# A nanobody interface on a eukaryotic peptidyl-tRNA hydrolase

The nanobody covered a surface of peptidyl-tRNA hydrolase made up of an exposed strand near the N-terminus, two helical stretches, and the nonpolar patches between them. All structures and mutational effects described here came from computation, and none was measured in the laboratory.

Target sequence: MNITQILLQTVTDAKQMYADNYKLVLVIRTDLKMGKGKIAAQCAHAAVAAYKAATKYPEFLYAWEKCGQAKITLKVDSENALKEIAKQARTVGLLANIIQDAGHTQVKPGSKTVCAIGPGPAQMIDNVTGHLKLF

Starting nanobody: QVQLVETGGGSVQAGDSLTLSCAASERTSRIYWLGWYRQVPGKEREPVAALMLYDGETNYADSVEGRFTISRDNAKNTMYLRMSSLKPEDTAVYYCAALVRESEGEFGRYWGQGTQVTVSS

Backbone model:
């Protein structure tokens, strides 16, 4: 009997523990051609939204704060790619918060600009976002 | 310790409906996410449907959106996956899963034993 066979058992006692560092990922749409100041403001909105959502899951928030609230910025080049990454994150148990711009500068009102994924275990986040490039 | 038991699998024809059930062994306030995965032999388990327990938000894989509905009955500590308009591509072993908040910044994913769903054309 090997570990792989045990993990493929049909019983309910199989589990996977996450004892990992925690991070927050901010996924930015580069196709919108936002200026640097706008990108910074939209990322700030996303981080605040992620923090507020995480207060409902205090164990996640506590772990992330102990890791110094690490933040990583990644990029996508379309609205569909942004929505898809958010959906993939939520489907596997990660928080995902999409920021919509109010719309007086550079982008149309209601544009989806940044998605915050997490905070959460780095391994879970990497499984969802690891194929994306750094901003 | 959380134990999950799936029921409701079986063989059906394309276009039919099935409802899967997932009962947890005990009520626990530490579960924050419930979901269904499926696995075809030779492939990785893939997520199908998910329910965030705090706010009730649901999410679905594109391949099943509009056809599958996840729900739960808190009084019975049971989650359901109602599957309609089934296709041969939906043939798989279906697993329920729970994410549980553990102490000291850890959490774990618990799996049920799986239930076979077979859809014939």

Residues are numbered sequentially along each chain, without an antibody numbering scheme. In the starting model, CDR3 and the following framework residue formed backbone hydrogen bonds with the target's A14, Q16 and Y18. CDR1 and CDR2 lay against the target's K56–F60 and R90–G93 stretches, and acidic framework residues paired with its K87. Every mutation was made in the nanobody, and each design was compared with the reference, meaning the best design up to that point.

## The CDR3 loop and the CDR2 edge

Design 1 carried E104→L, at a CDR3 position with no lasting target contact. The modelled interface deteriorated, and the nanobody could not be placed reliably. The contacts did not explain this, although exposing a hydrophobic side chain in place of a charged one may have been unfavorable.

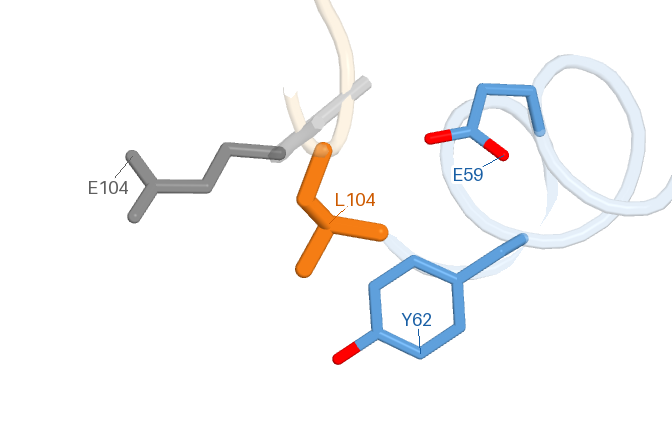
E104→L near target E59 and Y62, with the old side chain in gray, the new one in orange and target residues in blue. These views use one predicted model apiece and draw its polar contacts as dashes; the discussion ignores those that don't recur across predictions.

Design 2 combined Y54→D, R101→W, G108→P and Y110→G. Y54 had rested on the target's K56 and Y57, R101 had formed a salt bridge with its E59, G108 had grazed its Q16 and M17, and Y110 had hydrogen-bonded to its K15. The result was a poorer modelled interface with no dependable placement. Proline and glycine may have unsettled the strand pairing, but no single mutation could be blamed.

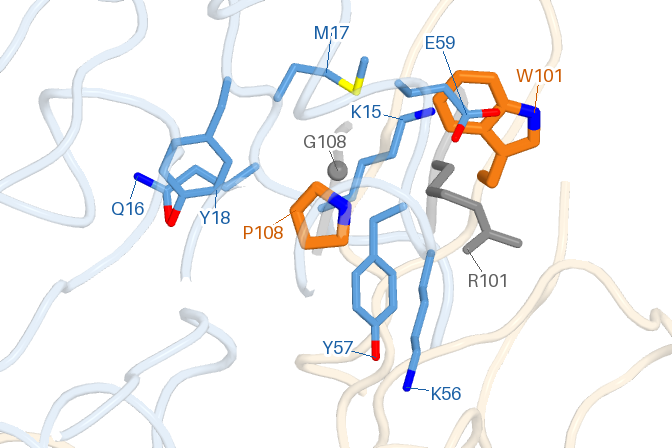
R101→W and G108→P, superposed on the reference pose, with target K15–Y18, K56, Y57 and E59.

In design 3, E57→R replaced the salt-bridge partner of the target's R90, and Y110→F altered the tyrosine bonded to the target's K15. The modelled interface worsened and the pose became uncertain. Repulsion between the arginines and loss of the tyrosine hydroxyl were both plausible causes.

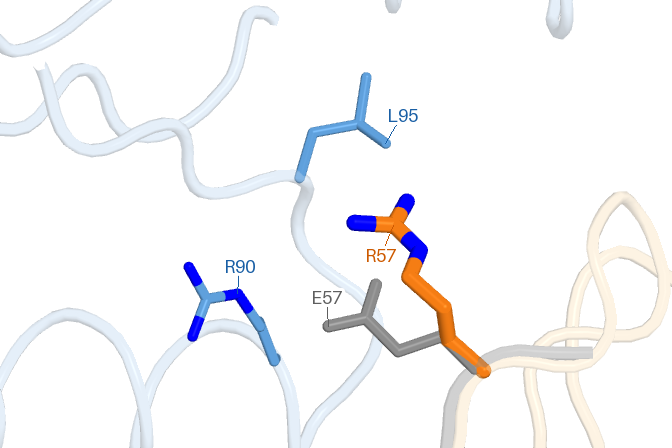
E57→R, superposed on the reference pose, beside target R90 and L95.

Design 4 had Y54→D alone, exchanging the CDR2 ring that leaned on the target's K56 and Y57. The modelled interface was essentially unchanged, and the reference was kept. The aspartate formed a salt bridge with K56 and a hydrogen bond with Y57, which apparently made up for the lost aromatic packing.

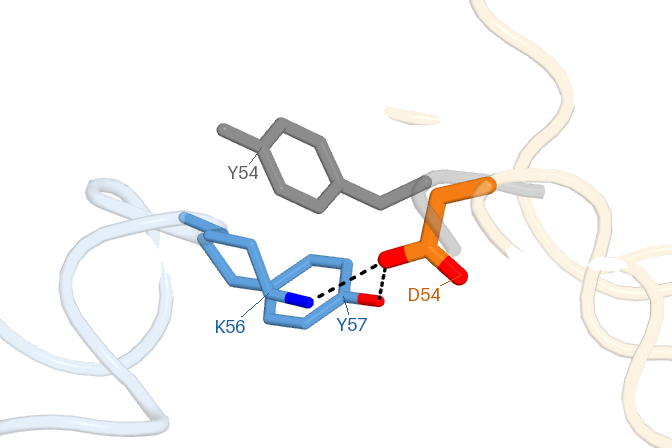
Y54→D with target K56 and Y57.

Design 5 introduced N59→R where the CDR2 asparagine had touched the target's R90. This caused the modelled interface to deteriorate, leaving no reliable pose. A long, positive side chain was probably a poor neighbor for R90 and the nearby K87.

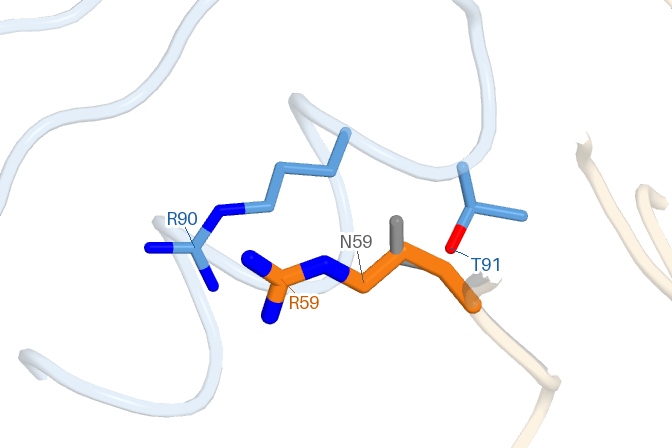
N59→R, superposed on the reference pose, with target R90 and T91.

## CDR3 between the target's strand and its E59 helix

In design 6, R101→F replaced the CDR3 arginine paired with the target's E59. The modelled interface improved greatly, and this design became the reference. The phenylalanine still lay against E59, and the nanobody's Q1 gained a hydrogen bond to the target's K15. Contacts from E102 to the target's M17 and from G105 to its Y22 were lost. The salt bridge was evidently dispensable, perhaps because a charged arginine was ill suited to the aromatic surroundings of the target's Y57 and F60.

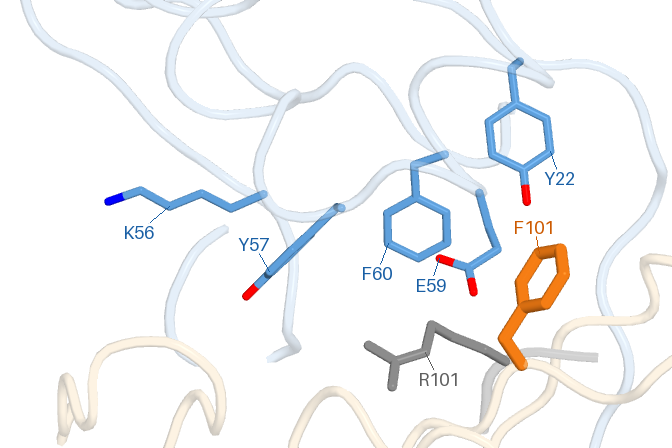
R101→F among target Y22, K56, Y57, E59 and F60.

Design 7 made E104→L in the new reference, where the glutamate again had no persistent target partner. A sharp deterioration of the modelled interface followed. The nanobody adopted a different pose, and the leucine found no stable contact either, so nothing at the interface offset the added hydrophobic surface.

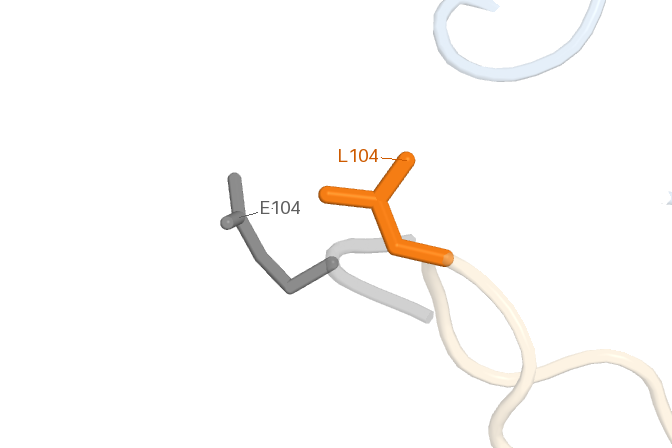
E104→L, with the earlier nanobody superposed on the variant's pose and no target residue close enough to draw.

Design 8 paired Y54→P with F101→G, removing the rings that met the target's K56 and Y57 and its E59, respectively. The modelled interface held about level, and neither mutation was kept. P54 touched Y57, while G101 only brushed E59. The Q1 hydrogen bond disappeared, but M52 reached the target's L95, F107 reached its Y22, and the nanobody's E57 paired with R90. These gains may have compensated. The result also suggested that removing the arginine had contributed to the improvement in design 6.

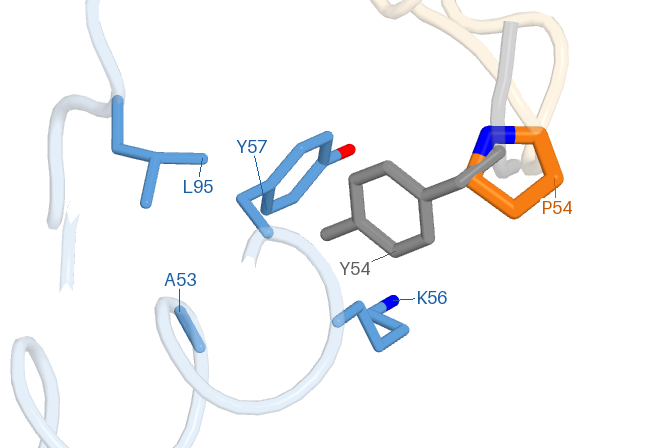
Y54→P with target A53, K56, Y57 and L95.

Design 9 placed E106→Y at a CDR3 residue lying against the target's M17. The modelled interface was much poorer, with no well-defined pose. A rigid ring may have fitted this spot less well than a flexible, charged side chain, though the contacts gave no clear answer.

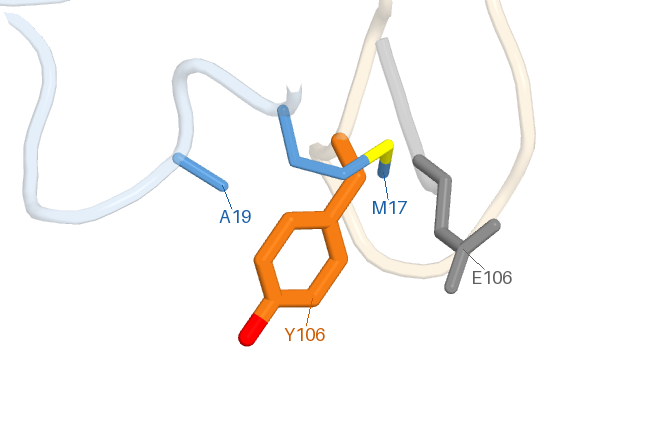
E106→Y beside target M17 and A19.

Design 10 combined Y32→D, N59→S, F101→S and G108→L. Y32, in CDR1, had contacted the target's Y57 and hydrogen-bonded to its E59. The nanobody's N59 had touched the target's R90, F101 its E59, and G108, faintly, its strand. The modelled interface deteriorated severely and the placement was unreliable. An aspartate near the acidic E59 or a leucine crowding the strand could have been responsible, but neither was isolated.

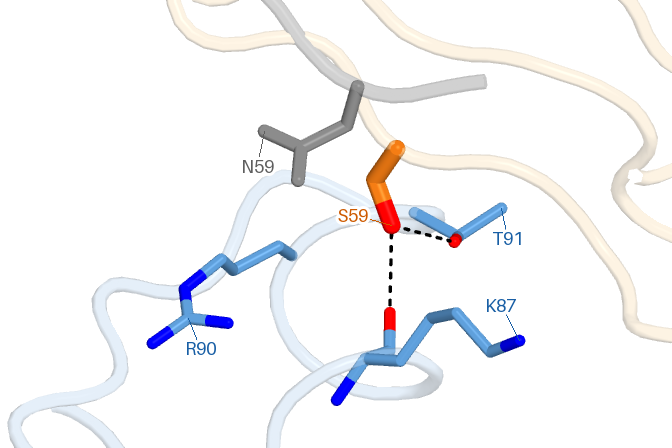
N59→S with target K87, R90 and T91.

Design 11 comprised Y54→F, L99→N, F101→W and R109→N. Y54 had met the target's K56 and Y57, L99 its G93, and F101 its E59. R109 had paired backbones with the target's Q16 and hydrogen-bonded to its Y18 and the backbone of its V92. Here the modelled interface worsened greatly, and no trustworthy pose emerged. Two short polar side chains may have left the surface around Y18 and G93 poorly covered, although the added bulk at 101 could also have mattered.

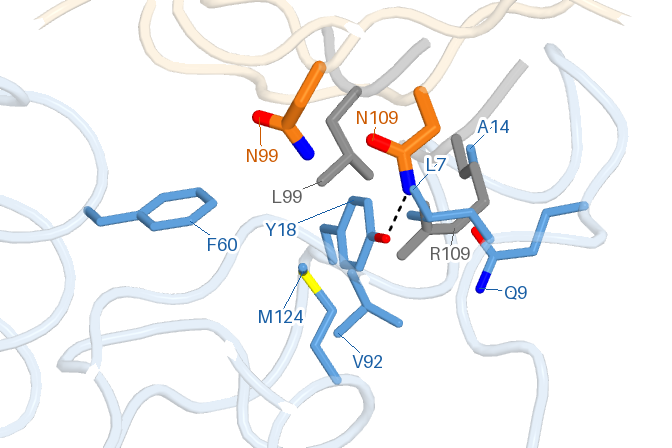
R109→N and L99→N with target A14, Y18, F60, V92 and M124.

## The Y18 patch and the Y57–Y62 surface

Design 12 joined Y54→E, at the contact with the target's K56 and Y57, to F107→L. F107 had filled a patch formed by the target's Y18, F60, P121 and M124, and had paired backbones with Y18. The modelled interface improved markedly, and both mutations passed into the reference. E54 and L107 touched the same residues as their predecessors, although the backbone bond to Y18 was not seen in this model and the Q1 bond was lost. F101 now reached the target's Y57, and E104 formed a salt bridge with its K66. The smaller leucine may have let CDR3 settle differently while glutamate suited the neighboring lysine, but their contributions were not separated.

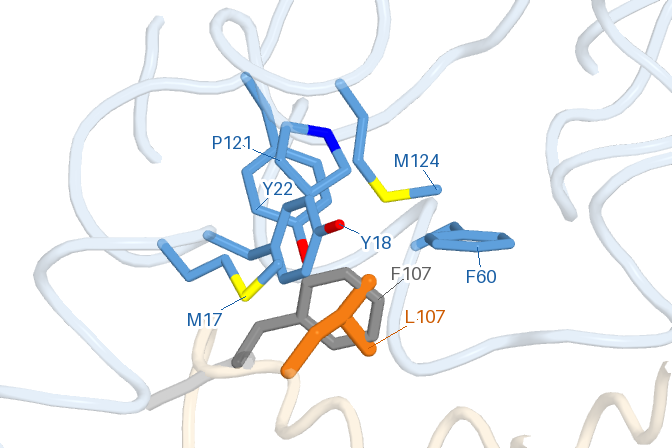
F107→L with target M17, Y18, Y22, F60, P121 and M124.

In design 13, M52→R replaced a CDR2 methionine that rested against the target's Y57. The modelled interface deteriorated strongly, and the nanobody had no dependable position. The largely nonpolar space near the target's Y57, G93 and L95 probably could not accommodate a charge.

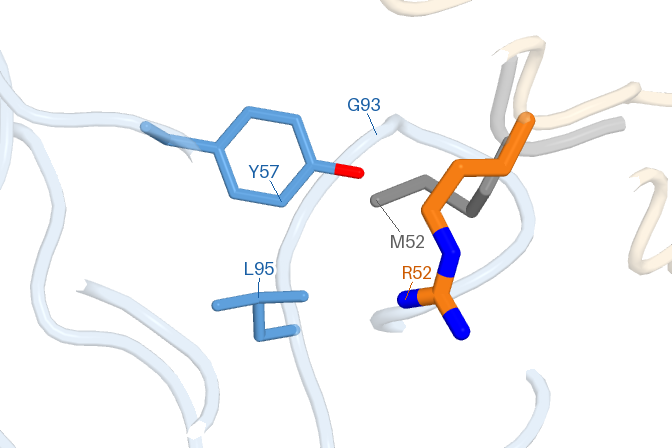
M52→R with target Y57, G93 and L95.

Design 14 carried I31→L, E104→L, G105→T and R109→H. I31 had no regular target contact, whereas E104 by then engaged the target's Y62 and K66. The G105 backbone had bonded to the target's Y22, and R109 had both bonded to and lain against its Y18. The modelled interface improved, making this design the reference. L104 lay against the target's E59 and Y62, and T105 also met Y62. H109 rested on Y18 and paired backbones with Q16. L31 stayed out of contact, and M52 no longer touched the target's Y57. Unlike in design 7, the leucine at 104 had a surface to cover, possibly because neighboring mutations had reshaped the loop. None of the four could be credited individually.

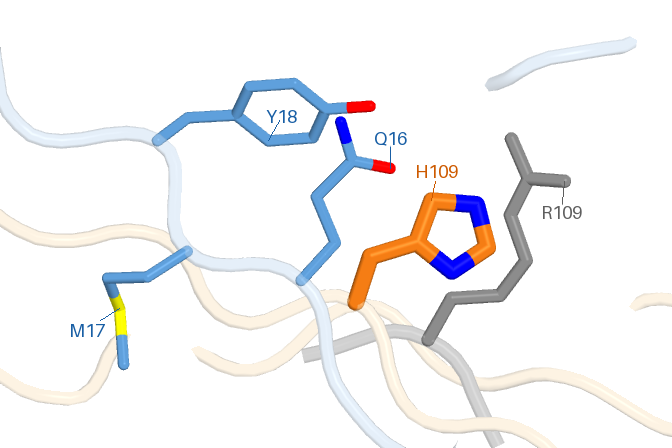
R109→H along target Q16, M17 and Y18.

Design 15 combined Y32→M, F101→M, L107→Y and G108→M. Y32 and F101 had both contacted the target's Y57 and F60, with Y32 also bonding to the backbone of its G93 and F101 touching its E59. L107 had occupied the Y18 patch, with its backbone bond present again, and G108 had skimmed the strand. The modelled interface declined steeply, with no credible pose. Losing two rings while enlarging two residues beside the strand may have spoiled the fit, though the individual effects were unknown.

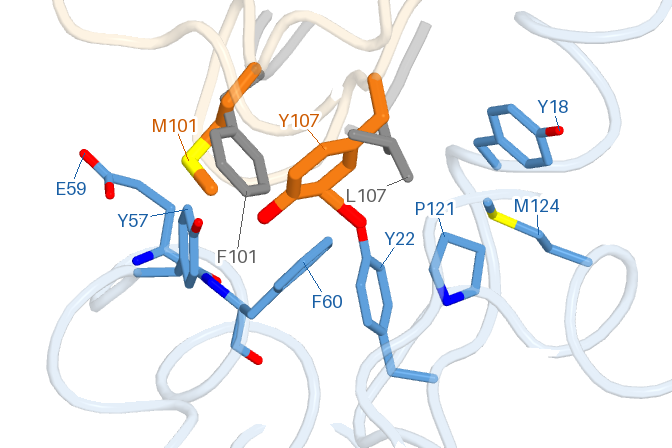
L107→Y and F101→M with target Y18, Y57, E59, F60, P121 and M124.

## Around the target's K56 and E59

Design 16 made F101→P, replacing the ring that spanned the target's Y57, E59 and F60. The modelled interface became far weaker. Proline retained only the contact with E59. The nanobody's R30 and D55 also lost their polar links to the target's K56, and Y32 lost its packing against G93. Because glycine had been tolerated in design 8, albeit in another background, proline's backbone constraint may have mattered as well as the missing ring.

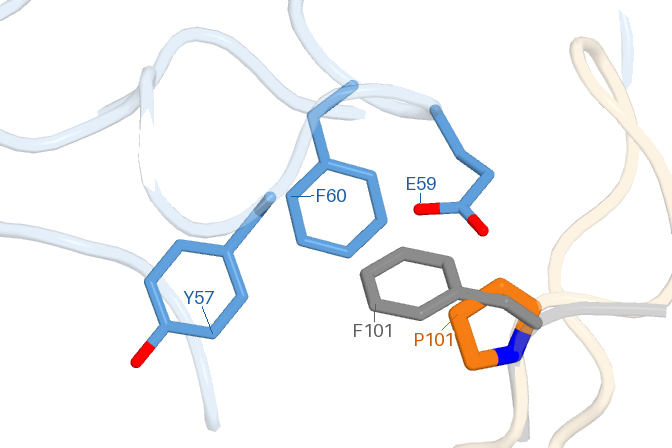
F101→P with target Y57, E59 and F60.

Design 17 reversed a charge with E54→R, where the glutamate had touched the target's Y57. A large deterioration of the modelled interface resulted, and the pose could not be assigned reliably. Acidic and neutral residues had been accepted here, so repulsion from the target's K56 was a likely cause.

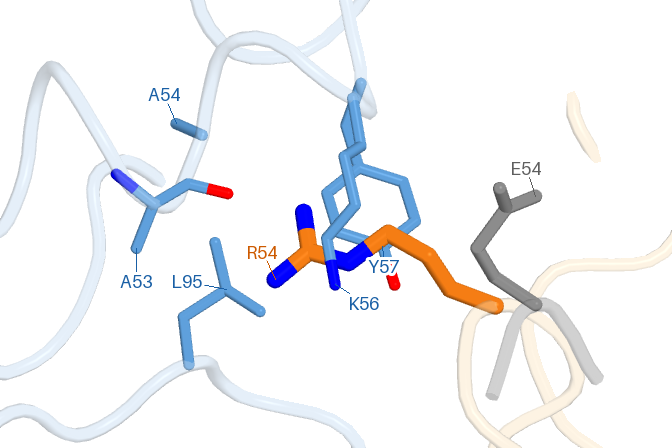
E54→R, superposed on the reference pose, with target K56, Y57 and L95.

In design 18, S103→K lengthened a CDR3 residue that only grazed the target's E59. The modelled interface deteriorated. The lysine made no lasting contact, even with that nearby acid, and L104 lost its hold on E59. The substitution may have shifted the loop without supplying a salt bridge in return.

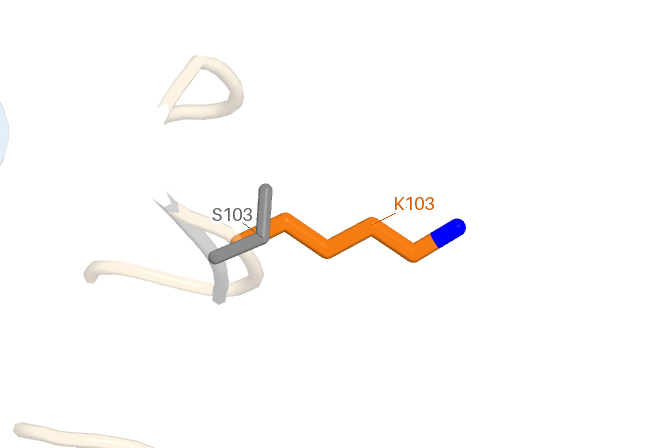
S103→K, with no target residue close enough to draw.

## The interface as a whole

Design 14 was the best overall. Its interface was confidently predicted and far better than that of the starting nanobody, from which it differed by I31→L, Y54→E, R101→F, E104→L, G105→T, F107→L and R109→H.

Final nanobody: QVQLVETGGGSVQAGDSLTLSCAASERTSRLYWLGWYRQVPGKEREPVAALMLEDGETNYADSVEGRFTISRDNAKNTMYLRMSSLKPEDTAVYYCAALVFESLTELGHYWGQGTQVTVSS

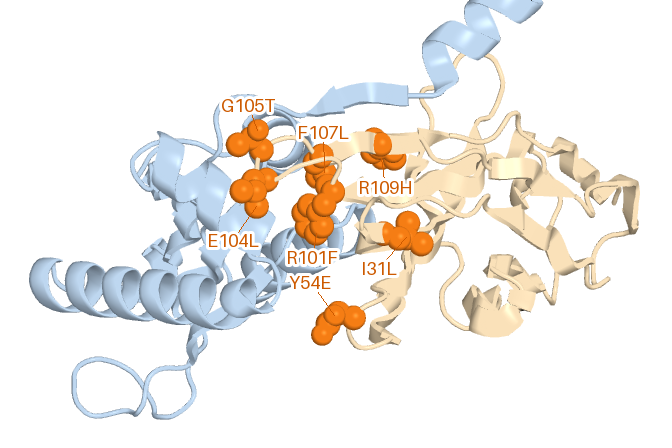
The final complex, with the target in pale blue, the nanobody in pale orange and the side chains that differ from the start as orange spheres.

The predictions favored a nanobody that paired its backbone at 107, 109 and 111 with the target's Y18, Q16 and A14, with Y110 bonded to the target's K15. Leucine at 107 suited the patch formed by the target's Y18, F60, P121 and M124. Aromatic rings at 32 and 101 covered the target's Y57 and F60, while L104 and T105 extended coverage to its Y62. The nanobody's W33, P47 and A50, never varied, covered the target's T91–G93. At the edges, the models favored complementary charges: the nanobody's D55 with the target's K56, its D62 and E65 with the target's K87, and its R30 with the target's E59.

The predictions disfavored arginine at nanobody positions 52, 54 and 59, and preferred phenylalanine to either arginine or proline at 101. Lysine at 103 and tyrosine at 106 also fared poorly. Every design that replaced G108 or Y110 deteriorated, though always alongside other mutations, so keeping both is the cautious reading. Leucine at 104 was disfavored on its own in the earlier backgrounds, and was part of a predicted gain only when the loop lay against the target's Y62.